Student: The target is the mannose-specific PTS system IIAB component from Ligilactobacillus salivarius: MFGILVATHGNFAEGIKDSVDMILGEQSQFETMGLKRGQLAEDFGNVIHEKAEELLDKSENKELFILTDLFSATPYNQSVLVAHKLLENKEAKSIKIVTGVNLPLLIEVINGRMLGKDFEDIKNDTISAGENGIIEFFDMLKSKGINR

The starting binder is an antibody Fv, numbered sequentially along each chain: VH: DVQLQESGPSLVKPSQTLSLTCSVTGDSVNNGMSSWIRKFPGNRLEYMGYVTVLGKTSYNPSLKSRISITRDTSKNQYYLDLNSVTTEDTATYYCANRGFKYWGQGTLVTVSA VL: DIVLTQSPATLSVTPGNSVSLSCRASQSVEVFLHWYQQKSHESPRLLIKYASELESGIPSRFRGRGRGTRFRLSINSVETEDFGMYFCQQVYKGRITFGGGTKLEIK

Backbone model:
Amino acid sequence: MFGILVATHGNFAEGIKDSVDMILGEQSQFETMGLKRGQLAEDFGNVIHEKAEELLDKSENKELFILTDLFSATPYNQSVLVAHKLLENKEAKSIKIVTGVNLPLLIEVINGRMLGKDFEDIKNDTISAGENGIIEFFDMLKSKGINR
Amino acid sequence: DVQLQESGPSLVKPSQTLSLTCSVTGDSVNNGMSSWIRKFPGNRLEYMGYVTVLGKTSYNPSLKSRISITRDTSKNQYYLDLNSVTTEDTATYYCANRGFKYWGQGTLVTVSA
Amino acid sequence: DIVLTQSPATLSVTPGNSVSLSCRASQSVEVFLHWYQQKSHESPRLLIKYASELESGIPSRFRGRGRGTRFRLSINSVETEDFGMYFCQQVYKGRITFGGGTKLEIK
Repeated sequence: MFGILVATHGNFAEGIKDSVDMILGEQSQFETMGLKRGQLAEDFGNVIHEKAEELLDKSENKELFILTDLFSATPYNQSVLVAHKLLENKEAKSIKIVTGVNLPLLIEVINGRMLGKDFEDIKNDTISAGENGIIEFFDMLKSKGINR
Repeated sequence: DVQLQESGPSLVKPSQTLSLTCSVTGDSVNNGMSSWIRKFPGNRLEYMGYVTVLGKTSYNPSLKSRISITRDTSKNQYYLDLNSVTTEDTATYYCANRGFKYWGQGTLVTVSA
Repeated sequence: DIVLTQSPATLSVTPGNSVSLSCRASQSVEVFLHWYQQKSHESPRLLIKYASELESGIPSRFRGRGRGTRFRLSINSVETEDFGMYFCQQVYKGRITFGGGTKLEIK
């Protein structure tokens, strides 16, 4: 079973985990971390590395799914650096890194894991779920042929 | 306190469509994966299909041409349609939510001429 | 499809004794194997998820173990409320199947 790591600015990762617990119940092999105000990027990267190793130790296939908030920001950049190290050292066989985490995206990752879906196939389904889970109400009405 | 309740006909004639409703209380149908399972005489369980929180469906390949699972989040319900039934579709039908965590009590459907 | 074979089909036990139920998969399902209890005239109840994780609210006398193709559900000191049917379920790679069940009955 692959591990799930959510790395974001501030308390966002903890908050989205709280929402997951409410909707799907408590999840094993699921870790969160938030970049604190004033924390050095490298120190945050060391925490990512530590939690990633803990998750990989529990993952028989050495698979890790990392979700971050802003593309090209510290949580993403440090996750990429950690992933490169873990793959090069062969501590991980496969790592996915997806940015812009939202609740529909994260739910699809967890559901895919629960259903034992192939780890390599999950990425596209989760990105699609995250995008399709964002709806503007009146655009939705137009797409259903409802003129309001 | 999550509760699921199956409802629909207890008797269906061969070649007709079996239509069942799952009503959910104490939770939302979009708070988890919503599925249908049936138990044949002799206690064999068969997964039928599911609809995800995001509306994506997946069906057991053995039923794929005959099955449809839909939901109505405003009514907090989801539905099973099974087309072209035969006597071999006689079973107790269960709905389940949150990835098979919560199950309804089941409803017996008999397919008979 | 992945076939799950449960054994024995029926297990008679005196309350207070311990039992172990077997589920064998026709191919590896890793840890994607879950256990359910169904008492007469009741809905199925999830006991164990991912082979060994006890579901919230389930008594600690229930324990799951195994991975790959061989799984066991143990009940330490069986209580009268434990009698009924037990099913294993696999969800590996999006294919969902159930075992044939084990009936736990009073000796």

Where do they meet?

Tutor: On the target's helices, at a hydrophobic surface including Ile23, Pro104, Ile107, Met114 and Leu115, and on nearby loops carrying Met1, Glu60 and Asp118. All structures and changes in binding here are computed, not measured.

Student: Light-chain Val31 in CDR-L1 grazes target Met1. Could V31P give a tighter hold?

Tutor: No, the predicted hold stays similar, so valine remains. Proline only brushes target Met1 and Glu60, apparently trading one marginal contact for another.

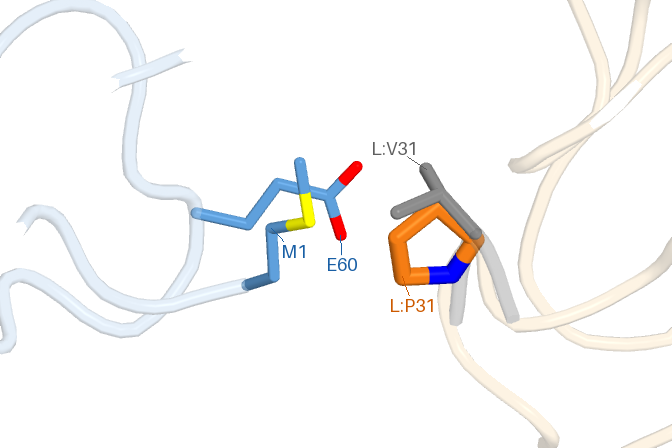
Light-chain V31P beside target Met1 and Glu60, with the old side chain gray, the new one orange and target residues blue. Each close-up shows one of several predicted models, with close polar atoms joined by dashes; the text counts only contacts that most of the models share.

Student: The next candidate combines heavy-chain L54M with light-chain V31W, E53H and G94W. Leu54 rests against target Pro104 and Ala129, Val31 grazes target Met1, Glu53 hydrogen-bonds to target Ser28, and Gly94 shares a backbone hydrogen bond with target Leu115. Which way does affinity move?

Tutor: Sharply downward in the prediction, with no reliable pose. Tryptophan might crowd the close backbone approach that glycine allows, but no single mutation can be blamed.

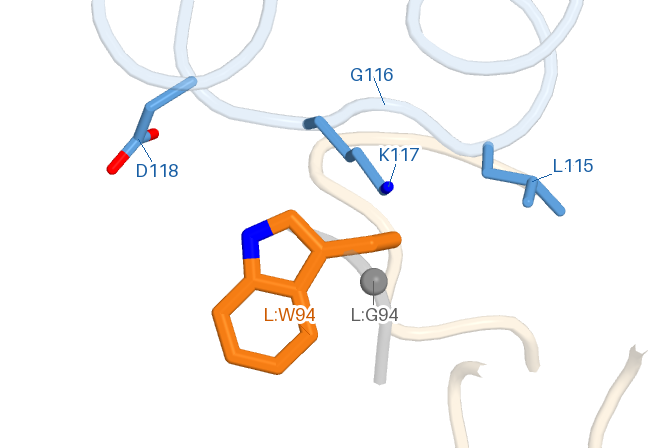
Light-chain G94W with target Leu115, Gly116, Lys117 and Asp118.

Student: Take heavy-chain L54I alone, at that CDR-H2 contact with target Pro104 and Ala129. True or false: it binds less well than the working design.

Tutor: True, as modelled. Its placement is uncertain, but since both residues are hydrophobic, shape may matter: isoleucine branches closer to the backbone.

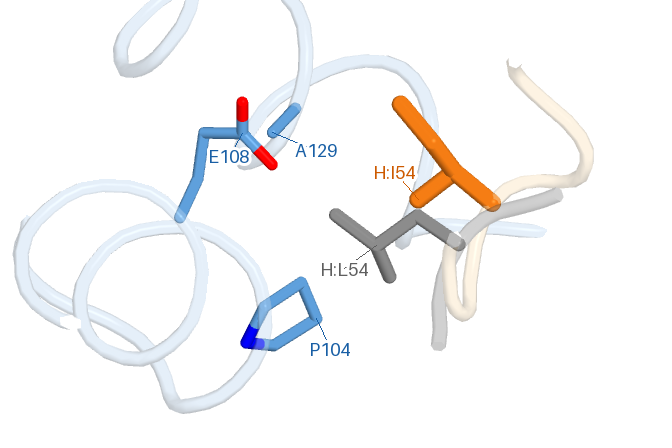
Heavy-chain L54I, overlaid on the earlier pose, with target Pro104, Glu108 and Ala129.

Student: Characterise heavy-chain V53I with light-chain V31A, Y50A and G94S. On the target, the old residues respectively contact Ile107, graze Met1, lie against Met1 and Met114, and bond to Leu115's backbone.

Tutor: Unfavourable: predicted binding suffers. There is no dependable structure to inspect, though removing the tyrosine ring could cost hydrophobic contact.

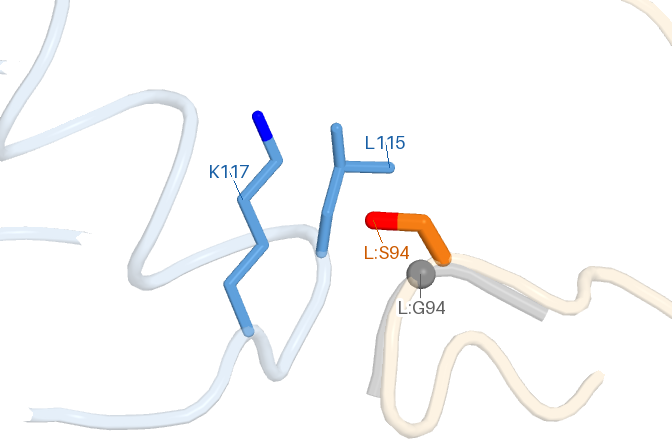
Light-chain G94S with target Leu115 and Lys117.

Student: How does heavy-chain Y50L with light-chain E30N, K93V and G94E change affinity? Tyr50 and Gly94 contact target Leu115, and Glu30 hydrogen-bonds to target Asn61. Lys93 bonds to target Gly116's backbone and forms a salt bridge with target Asp118.

Tutor: It is predicted to lower it greatly, leaving the pose unresolved. Removing a positive charge and adding a negative one near target Asp118 may contribute.

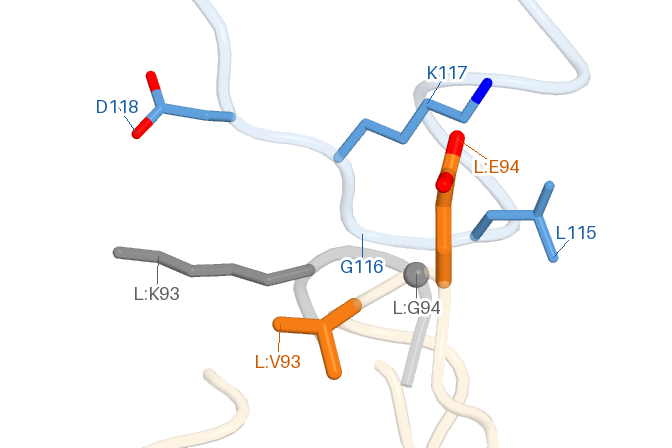
Light-chain K93V and G94E, overlaid on the earlier pose, with target Leu115 through Asp118.

Student: Heavy-chain Gly32 skims target Ile23 and Leu24, while light-chain Tyr50 covers target Met1 and Met114. Does combining G32R and Y50R there lose or gain affinity?

Tutor: It loses much of its computed affinity. No trustworthy pose emerges, but both mutations put bulky, charged groups by hydrophobic surface, where shedding water is probably costly.

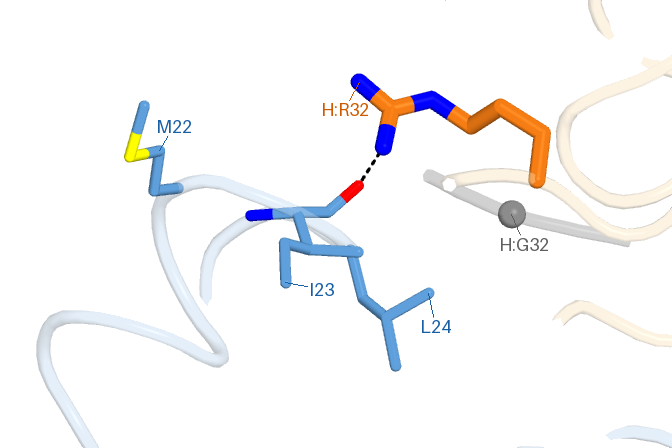
Heavy-chain G32R with target Met22, Ile23 and Leu24.

Student: So the working design is still the original. Its heavy-chain Asn31, in CDR-H1, leans on target Ile23. Could N31W tighten the hold?

Tutor: Yes, the predicted hold is tighter, and this becomes the working design. Yet tryptophan only brushes Ile23, and heavy-chain Arg98 loses its hydrogen bond to target Met22. The contacts don't explain the gain.

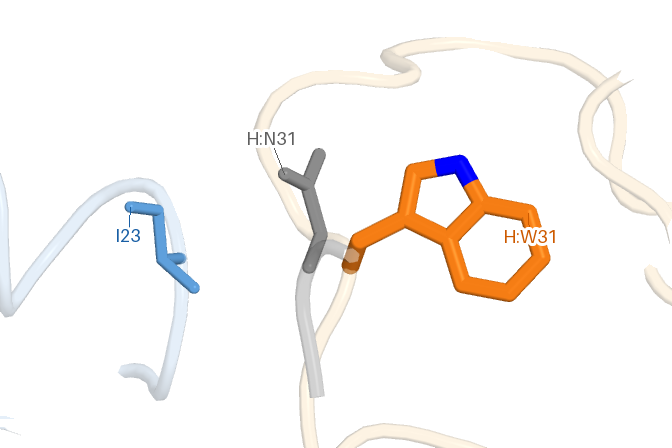
Heavy-chain N31W with target Ile23.

Student: Heavy-chain Lys56 in CDR-H2 forms salt bridges with target Glu108 and Asp125, near the target's positive Lys117. Light-chain Glu30 now hardly reaches target Asn61. Where does affinity go with K56R and E30R?

Tutor: Upward, by prediction, and both are kept. Heavy-chain Arg56 retains the Glu108 bridge. Light-chain Arg30 lies against target Glu60 and Asn61 and pairs with target Glu60 and Glu63. Glu60 also gains contact with light-chain Val31 while losing light-chain Arg67. Reversing the charge beside an acidic patch plausibly helps, although neither mutation is isolated.

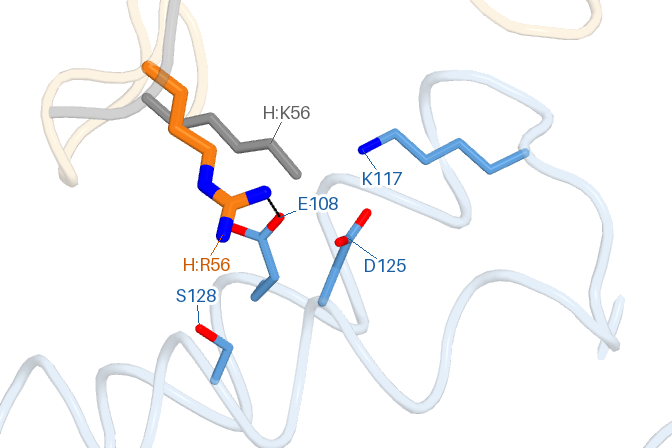
Heavy-chain K56R with target Glu108, Lys117, Asp125 and Ser128.

Student: Light-chain Tyr50 in CDR-L2 now rests on target Met1. True or false: Y50M weakens binding.

Tutor: True, weaker binding is expected, so tyrosine stays. Methionine still reaches Met1, but contacts shift elsewhere: light-chain Glu53 loses target Ser28, for instance, while light-chain Arg67 regains target Glu60. The rigid ring may seat this region better than a flexible chain.

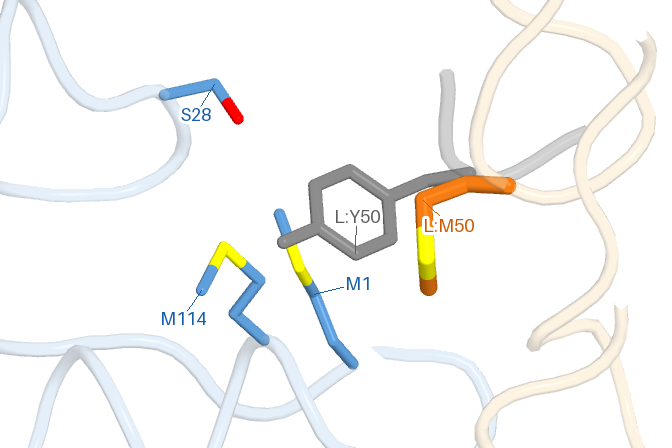
Light-chain Y50M with target Met1, Ser28 and Met114.

Student: Characterise heavy-chain M33L and T57I with light-chain K93N and R95Q. Met33 touches target Met114 and Leu115. Lys93 has backbone bonds to target Leu115 and Gly116, plus its Asp118 bridge. The other two lack lasting target contacts.

Tutor: Favourable: modelled binding improves, and all four carry forward. Heavy-chain Leu33 keeps both contacts, light-chain Asn93 keeps the backbone bonds without the bridge, and the other two remain unengaged. Heavy-chain Leu54 also reaches target Ile107. The Asp118 bridge seems dispensable here, but the source of the gain is unclear.

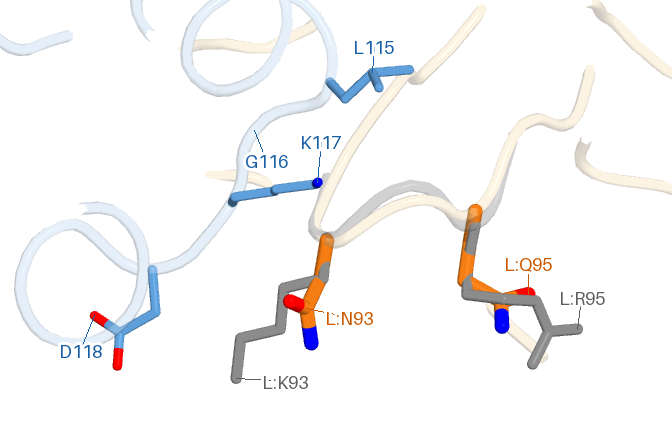
Light-chain K93N and R95Q with target Leu115 through Asp118.

Student: Light-chain Val31 now sits against target Met1 and Glu60. How does V31L change affinity?

Tutor: It probably lowers it, the prediction says, so valine stays. Leucine keeps Glu60 but loses Met1. Since proline is tolerated in the starting design, this spot may prefer compact residues.

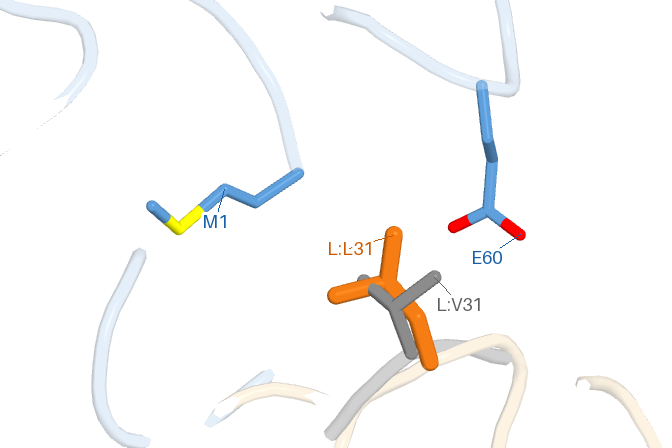
Light-chain V31L with target Met1 and Glu60.

Student: Heavy-chain Ser28 in CDR-H1 just skims target Met22. Does S28P lose or gain affinity?

Tutor: It gains predicted affinity and joins the working design. Proline makes no persistent target contact, but heavy-chain Trp31 now settles onto target Met22 and Ile23, while heavy-chain Leu54 loses target Ile107. Proline's restricted backbone may shape the loop to present the tryptophan.

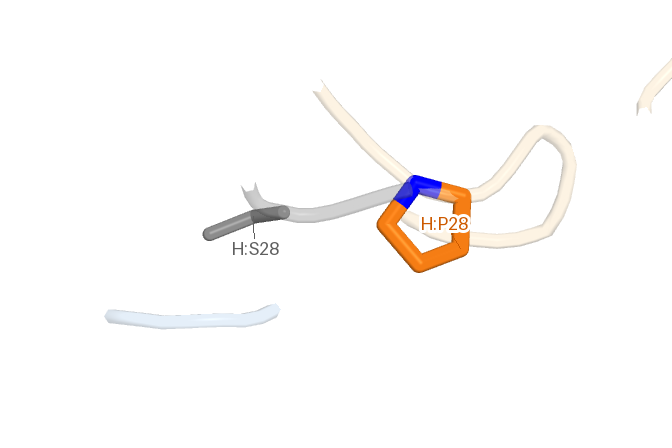
Heavy-chain S28P, with the old binder overlaid on the new pose and no target residue near enough to draw.

Student: Heavy-chain Arg56 currently pairs with target Glu108 and Asp125, near target Lys117. Could R56M tighten the hold?

Tutor: No, the computed hold is similar, and arginine stays. Methionine has no stable target contact. Perhaps desolvation and repulsion from Lys117 offset what the salt bridges offer.

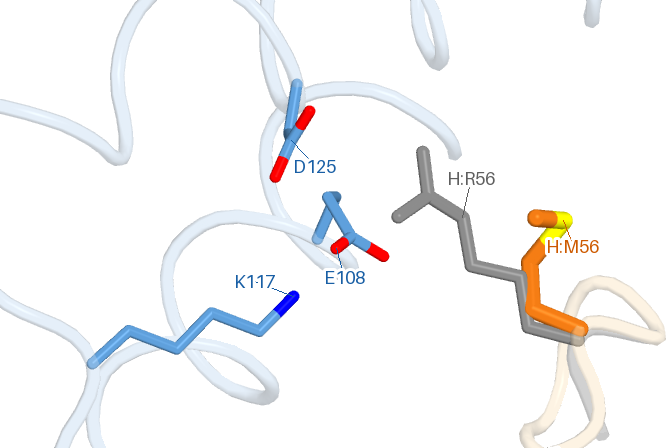
Heavy-chain R56M with target Glu108, Lys117 and Asp125.

Student: Heavy-chain Leu33 in CDR-H1 now contacts target Met114. Which way does L33R move affinity?

Tutor: Nowhere; predicted affinity stays put, and leucine remains. Arginine lies against target Leu115 instead, and light-chain Gly94 regains its backbone bond to that residue. Arginine's hydrocarbon stem may stand in for leucine.

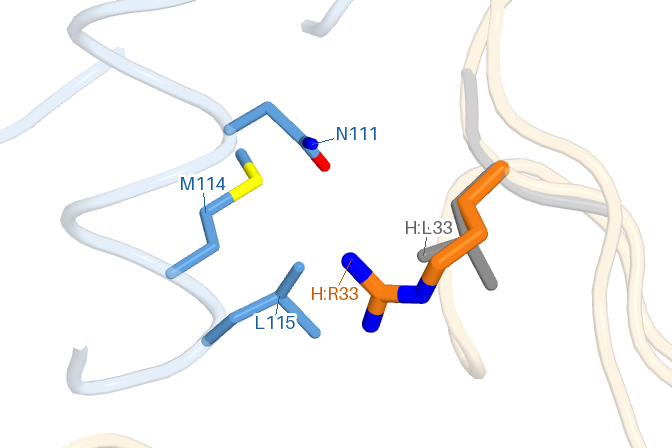
Heavy-chain L33R with target Asn111, Met114 and Leu115.

Student: Which design is best overall?

Tutor: The one with heavy-chain S28P, N31W, M33L, K56R and T57I and light-chain E30R, K93N and R95Q, predicted to bind far better than the start: VH: DVQLQESGPSLVKPSQTLSLTCSVTGDPVNWGLSSWIRKFPGNRLEYMGYVTVLGRISYNPSLKSRISITRDTSKNQYYLDLNSVTTEDTATYYCANRGFKYWGQGTLVTVSA VL: DIVLTQSPATLSVTPGNSVSLSCRASQSVRVFLHWYQQKSHESPRLLIKYASELESGIPSRFRGRGRGTRFRLSINSVETEDFGMYFCQQVYNGQITFGGGTKLEIK

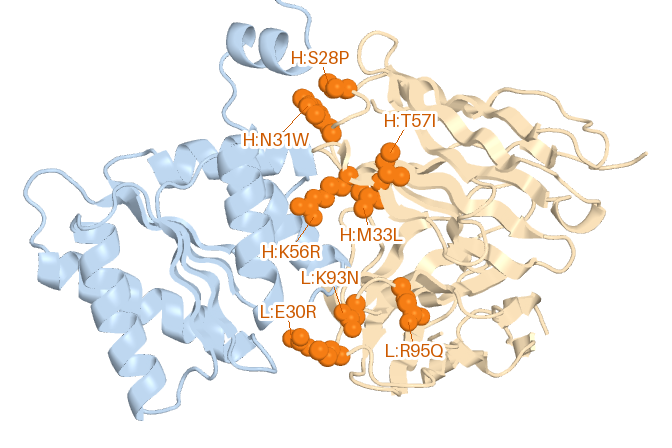
The final complex, with the target pale blue, the binder pale orange and side chains that differ from the start as orange spheres.

Student: What does this target want from a binder?

Tutor: The predictions favour hydrophobic coverage. Heavy-chain Trp31, apparently helped by Pro28, covers target Met22 and Ile23. Heavy-chain Leu33, Tyr50, Val53 and Leu54 meet target Met114, Leu115, Ile107 and Pro104, respectively. Compact light-chain Val31 and aromatic Phe32 and Tyr50 gather around target Met1.

The favoured design also hydrogen-bonds to the target's backbone, through heavy-chain Gly32 and Arg98 around Ile23 and light-chain Asn93 at Leu115 and Gly116. Positive light-chain Arg30 appears to suit target Glu60 and Glu63, whereas heavy-chain positions 33 and 56 accept either arginine or a hydrophobic residue.

The predictions disfavour isoleucine at heavy-chain 54, leucine at light-chain 31 and losing the ring at light-chain 50. Replacing heavy-chain Gly32 or light-chain Gly94 also looks risky, though that evidence comes only from combined mutations.